# Mutating a nanobody against 7-carboxy-7-deazaguanine synthase

The target is 7-carboxy-7-deazaguanine synthase from Methanosarcinales: MSCRLNFGGFIPLSTIDWYGRAVSVLFYRGCPLRCIYCHNHLLQRGRETVEYGFVEDKIREVRDFVSGVVFSGGEPCAQAKELIDLSTLVKDLDLAVGIETSGFYPDVLSSLVEDDLVDRVFLDIKAPLGDPQAYGEITGVDGAEVTRRVAESLEIVNGMVEVRTTLFRSFGTREFVRGIASELSGRECEWVLRQGVPENAPSDAIRSERQLSRDEVLSLGECVLDLVGNLRIRTIEKGEEKVSSALSASDTH

The starting nanobody, numbered sequentially along its chain, is: QVQLVESGGGLVQAGGSLRLSCAASGRTDSIDLMGWFRQAPGKERESVAAITLSDDLTHYADSVKGRFTISRDNSKNTVYLQMNSLKPEDTAVYYCAAVAPSDSLYYFGFDYWGQGTQVTVSS

The two are predicted to dock like this:
């Protein structure tokens, strides 16, 4: 029986990976995607294995500060056995389990949901699912295949999902954001629009873009409030903010 | 590449107060998180308080909430633990610790520790 995982890192305490909850973050190494703006691109390849006991010890050291563990990295679902084993370990410690995922492995997500091994899924939706060309450009894999997998994952995790979309000028027009919003409309989910950071992207084209400002991200969020009711933005300037009707701002007199 | 030095421990009567300080030196611009831990005789080391350096958010163990306050001074790379309404149960060696990337480009948790400072609360 293997008791090791391909390890990407460990942050003992985070308040940004799970809104409203302090968590540890375990990063898995390896990813099937090559996203042009991946902020964890150094975790896409390579091998650095650690024992499960090492991870357990790190979690136990700080469990009085946290109420959960988030599995992240490259793609945690790419190490399905290790993800299931460590999710079981975390649940045995009476901690909540969150998973940050591209959604590329719906069968793994289905297993975790069916076995009550996950409490929250943070699902990346990187483009409209009806736009496989854009999805393929962003992820570096076949767009029809990745959109099919992500759509299936979204159905599986309904009711326990926070959807996350990272915005750049080239992937963040009003039409782009409304395309995603229409696919989320009527679902039981939260949605976060994240301000992209061009300087950290592996792609030269993305690195050369001017960053969207907070006001630009907020405006994109406001333009979809007719479609989704539970929307936040996340920006460098102000962190996470709920998006509400501009009518509240007009009451300043 | 991060060094931590605690100060401010001592003997105090129950109900009293102490303020611990932790001065960080070396590669302090790489520190993501600083915290306080304690270990009483015959017990496992336990977490007390932590502060996230990017946004100054604070976290506390349930046993100290409302009594202890963690804070920092950005100009001096110093983190403080203000301990009020002290109880004999707070008697322990208190350690400052930090999270920063290792030389291998991985985070491994709290990998930088101070030497510890004794806090003794007499009844």

All structures and effects on binding described here are computed predictions, plausible perhaps, but unmeasured.

1. L33R+A50I+H59I gives a large predicted loss against the starting design, our baseline. Originally, binder L33 in CDR1 and H59 in CDR2 rest against target L13, while binder A50 meets target F65. The candidate cannot be placed reliably on the target. A charge beside leucine or crowding at position 50 could be responsible, but the effects cannot be separated.

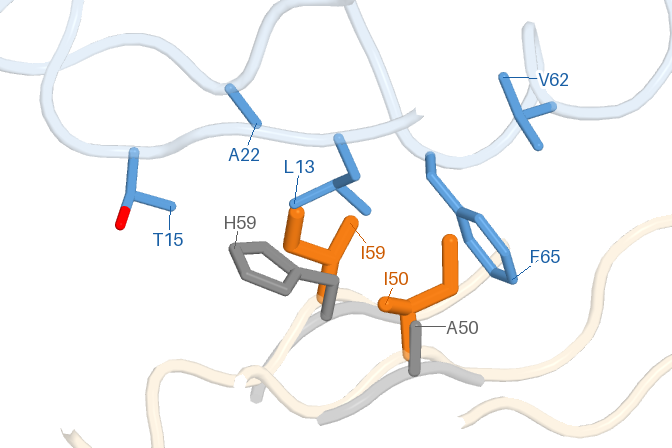
H59I and A50I overlaid on the earlier pose near target L13 and F65, with old side chains gray, new ones orange and target residues blue. In every panel, a dashed line is a polar contact in that particular model; the text counts only contacts that most of the models share.

2. F110Y alone is predicted to be severely damaging. Binder F110 in CDR3 lies against the nonpolar target residues P12 and V62. Tyrosine adds only a hydroxyl, yet no dependable binding mode emerges, suggesting that an extra polar group fits poorly here.

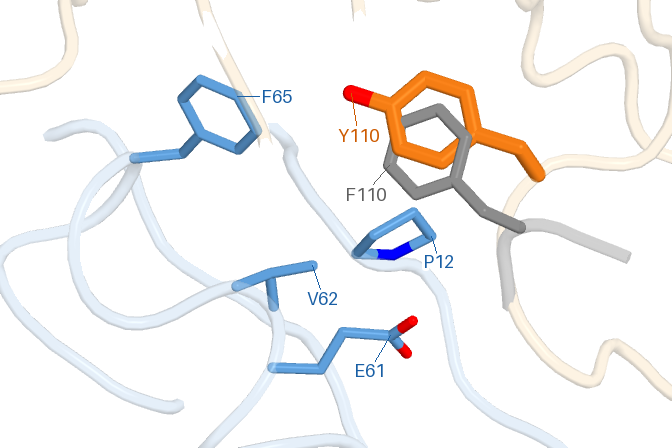
F110Y beside target P12, E61, V62 and F65.

3. With F110L, predicted affinity falls sharply. Leucine keeps the position hydrophobic, but the complex becomes uncertain. Contact with target P12 and V62 probably depends on the size and flat shape of the phenyl ring as well as its greasiness.

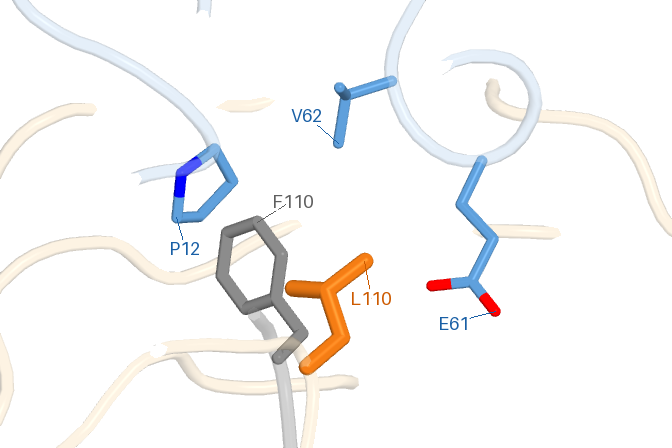
F110L near target P12, E61 and V62.

4. A50G+D111Y is expected to be a much weaker binder. It removes both the binder methyl group that meets target F65 and the carboxylate that forms a salt bridge with target K58. Either removal, or the bulky new tyrosine, might matter, and there is no trustworthy structure to decide among them.

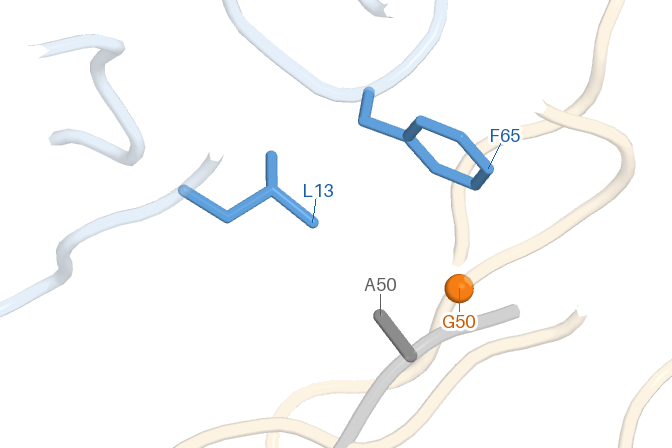
A50G with target L13 and F65.

5. L33Y+D55S+V99L brings a large predicted loss. In the baseline, binder L33 and V99 cover target L13 and P12 respectively, while binder D55 only grazes target T15. Larger side chains at 33 and 99 may crowd this target loop, although the candidate's placement is too doubtful to show it.

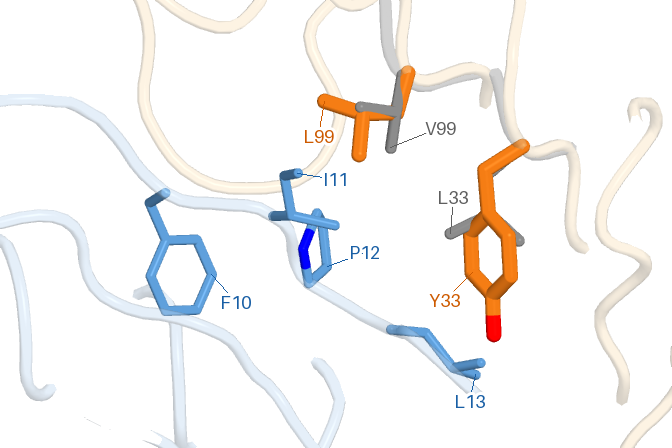
L33Y and V99L overlaid on the earlier pose along target F10, I11, P12 and L13.

6. Y106L yields a large predicted gain and becomes the baseline. Binder Y106 in CDR3 presses against target G8, R29 and E48 and hydrogen-bonds to R29. Leucine merely brushes those residues and target L43, so the contacts do not explain the gain. Perhaps the smaller side chain lets the rest of CDR3 settle more comfortably.

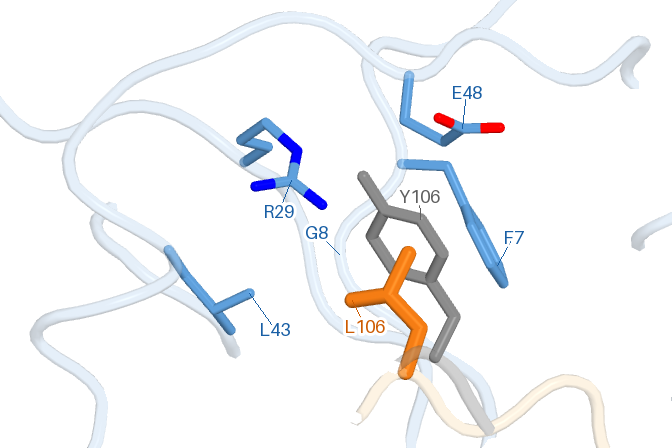
Y106L among target G8, R29, L43 and E48.

7. For L106R+G109Y+F110L, predicted affinity falls steeply. Arginine puts a positive charge where binder L106 skims target R29, and tyrosine enlarges binder G109, whose backbone hydrogen-bonds to that of target F10. The new contacts cannot be determined. Since F110L is damaging alone, this candidate says little about the other two mutations.

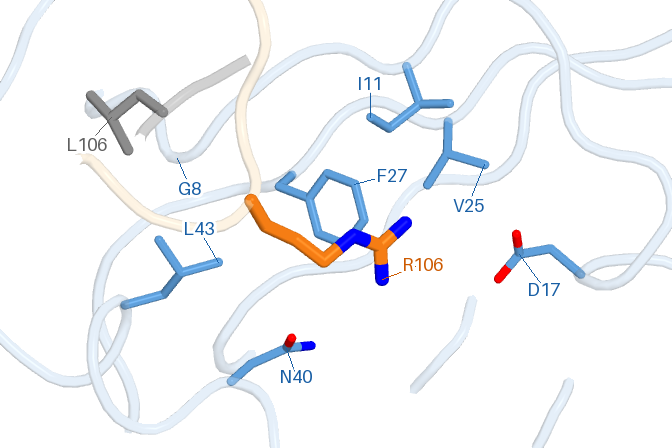
L106R superimposed on the earlier pose near target G8, I11, F27 and L43.

8. T52L+Y107R+F110T is predicted to be highly damaging. In the baseline, binder T52 lightly touches target L13, while binder Y107 leans on target I11 and pairs its backbone with target F10. No reliable complex results. Replacing the aromatic rings at 107 and 110 with a charged and a small polar side chain plausibly strips away important hydrophobic contact.

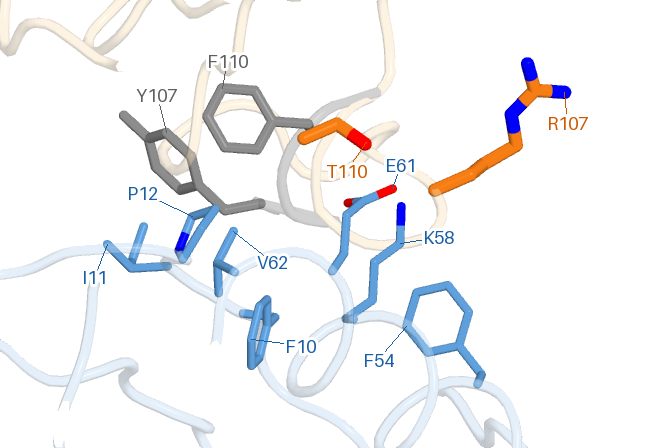
Y107R and F110T overlaid on the earlier pose near target F10, I11, P12 and V62.

9. L57S+V99T+D111N is predicted to be advantageous, and all three mutations join Y106L in the baseline. Binder S57 grazes target T15 as leucine did, and binder T99, similar in shape to valine, stays against target P12. Binder D111, by now only brushing target K58, gives way to an asparagine with no steady partner. Elsewhere, binder D55 gains a hydrogen bond to target T15, while binder W113 loses its contact with target E61. The new bond may help, but no single mutation can be credited.

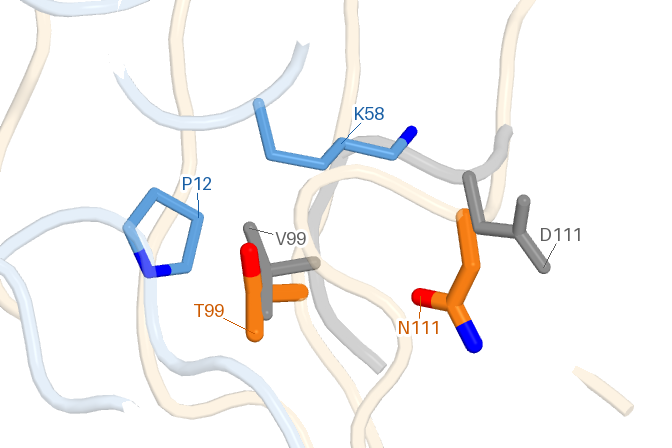
V99T and D111N with target P12 and K58.

10. L106G+F110R produces a large predicted loss. Glycine deletes a binder side chain that now rests on target E48, and arginine brings a charge to the nonpolar surface of target P12 and V62. Both changes look chemically costly, though the modelled arrangement is too uncertain to apportion blame.

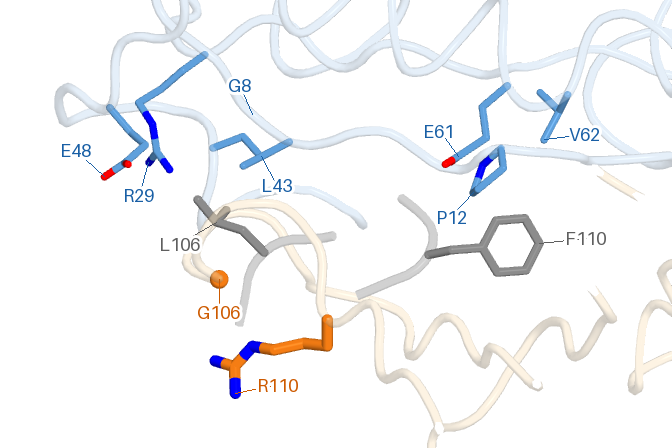
L106G and F110R superimposed on the earlier pose near target E48, P12 and V62.

11. T52L+F108W+F110H is expected to bind far more weakly. In the baseline, binder T52 meets target L13 and binder F108 nestles against target F7 and F54. The candidate finds no convincing position. Tryptophan may be too large at 108 and histidine too polar at 110, even though both are aromatic. T52L again accompanies an F110 mutation, so its own effect remains unknown.

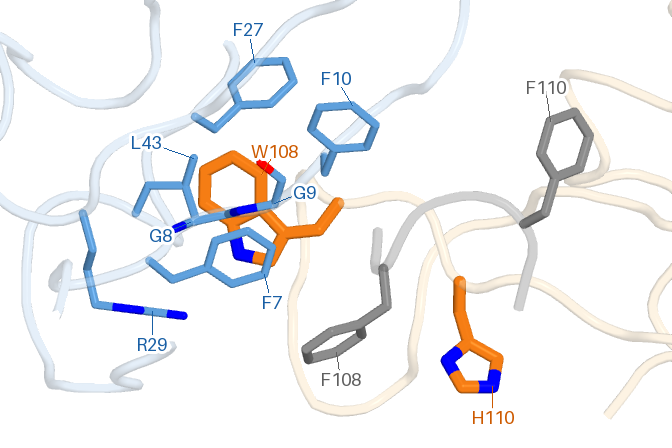
F108W and F110H overlaid on the earlier pose, with target F7, G8, G9 and F10.

12. With H59F+F108I+F110Y, predicted affinity falls. Binder F59 keeps histidine's contacts with target L13 and F65 and adds T15 and A22, while binder L105 picks up target L42. However, binder I108 leaves target F7 and F54 and only skims F10 and K58, and binder Y110 keeps target P12 but loses V62. Tyrosine can therefore be accommodated at 110 in this setting, but the lost CDR3 contacts seem to outweigh the additions.

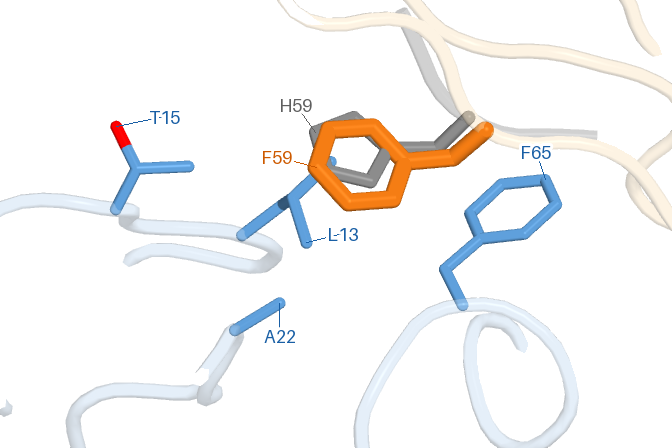
H59F among target L13, T15, A22 and F65.

13. D55I+F110V leads to a large predicted loss. Isoleucine cannot make the side-chain hydrogen bond from binder D55 to target T15, and valine is probably too short to replace the ring against target P12 and V62. The resulting complex is too poorly defined to confirm either idea.

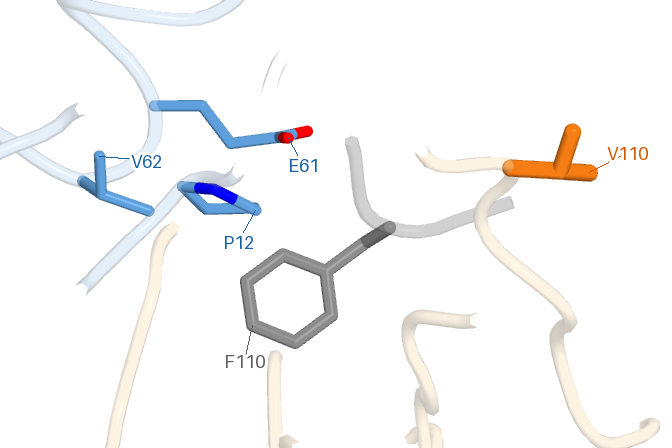
F110V superimposed on the earlier pose beside target P12, E61 and V62.

14. With L33I+T52I, predicted affinity rises, and both mutations enter the baseline. Binder I33 retains leucine's contacts with target P12 and L13, while binder I52 keeps target L13 and also reaches S14. Elsewhere, binder F110 regains a backbone hydrogen bond to target K58, and binder W113 returns to target E61. Branched hydrophobic side chains appear to suit the surface around target L13, though neither mutation is tested alone.

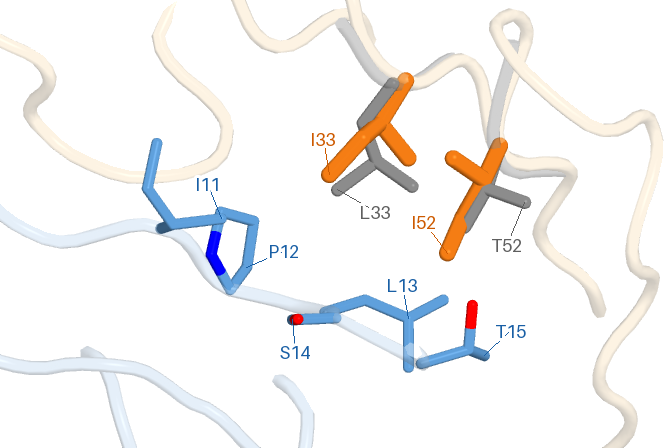
L33I and T52I along target P12, L13 and S14.

15. F108Q+G109F is predicted to be strongly damaging, so the baseline stands. CDR3 slips by one residue along the target. Binder F109 takes over target F7 and F54 from F108, and binder Q108 replaces Y107 against target I11. The backbone hydrogen bonds to target F10 move from binder positions 107 and 109 to 106 and 108. Binder T99 loses target P12, although binder F37 gains contact with target F65 and binder S47 hydrogen-bonds to target D64. The shifted loop recreates familiar contacts but apparently fits less well overall.

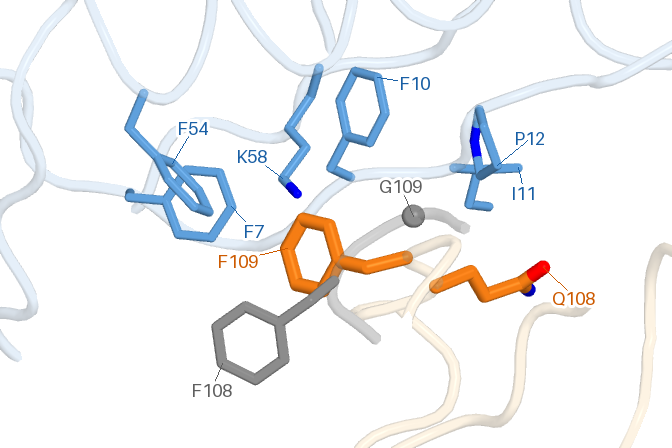
F108Q and G109F near target F7, F10, I11 and F54, with the old binder overlaid on the new pose.

The best design overall is candidate 14, which carries L33I+T52I+L57S+V99T+Y106L+D111N. Its interface is modelled with confidence, and it is expected to be a much stronger binder than the starting nanobody.

Its sequence is: QVQLVESGGGLVQAGGSLRLSCAASGRTDSIDIMGWFRQAPGKERESVAAIILSDDSTHYADSVKGRFTISRDNSKNTVYLQMNSLKPEDTAVYYCAATAPSDSLLYFGFNYWGQGTQVTVSS

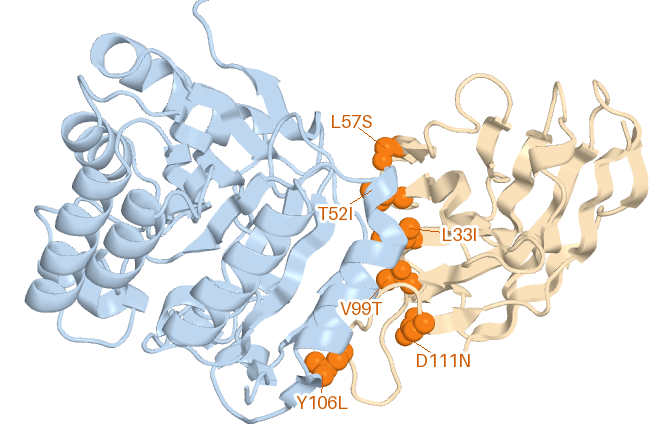
The final complex, with the target pale blue, the binder pale orange and side chains that differ from the start shown as orange spheres.

Against this target, the predictions favor a CDR3 that pairs the backbones of binder Y107 and G109 with target F10, lays Y107 on target I11, and presents two phenylalanines: F108 for target F7 and F54, and F110 for target P12 and V62. The evidence is firmest for F110, since every candidate that replaces it loses, including two single mutations. At binder position 106, leucine is strongly preferred to tyrosine despite initially making lighter contact.

Along the target loop from P12 to T15, the predictions favor moderately sized, branched side chains at binder I33, I52 and T99, with D55 available for hydrogen bonding, although these preferences come from combined mutations. The favored design also keeps binder S47, A50 and H59 against target F65, and framework F37 and W113 against target E61, which forms a salt bridge with binder R45. A negative charge at binder position 111 appears dispensable. The predictions argue against replacing F110 and, less conclusively, against changing F108, enlarging G109, or putting charged or aromatic side chains at binder position 33.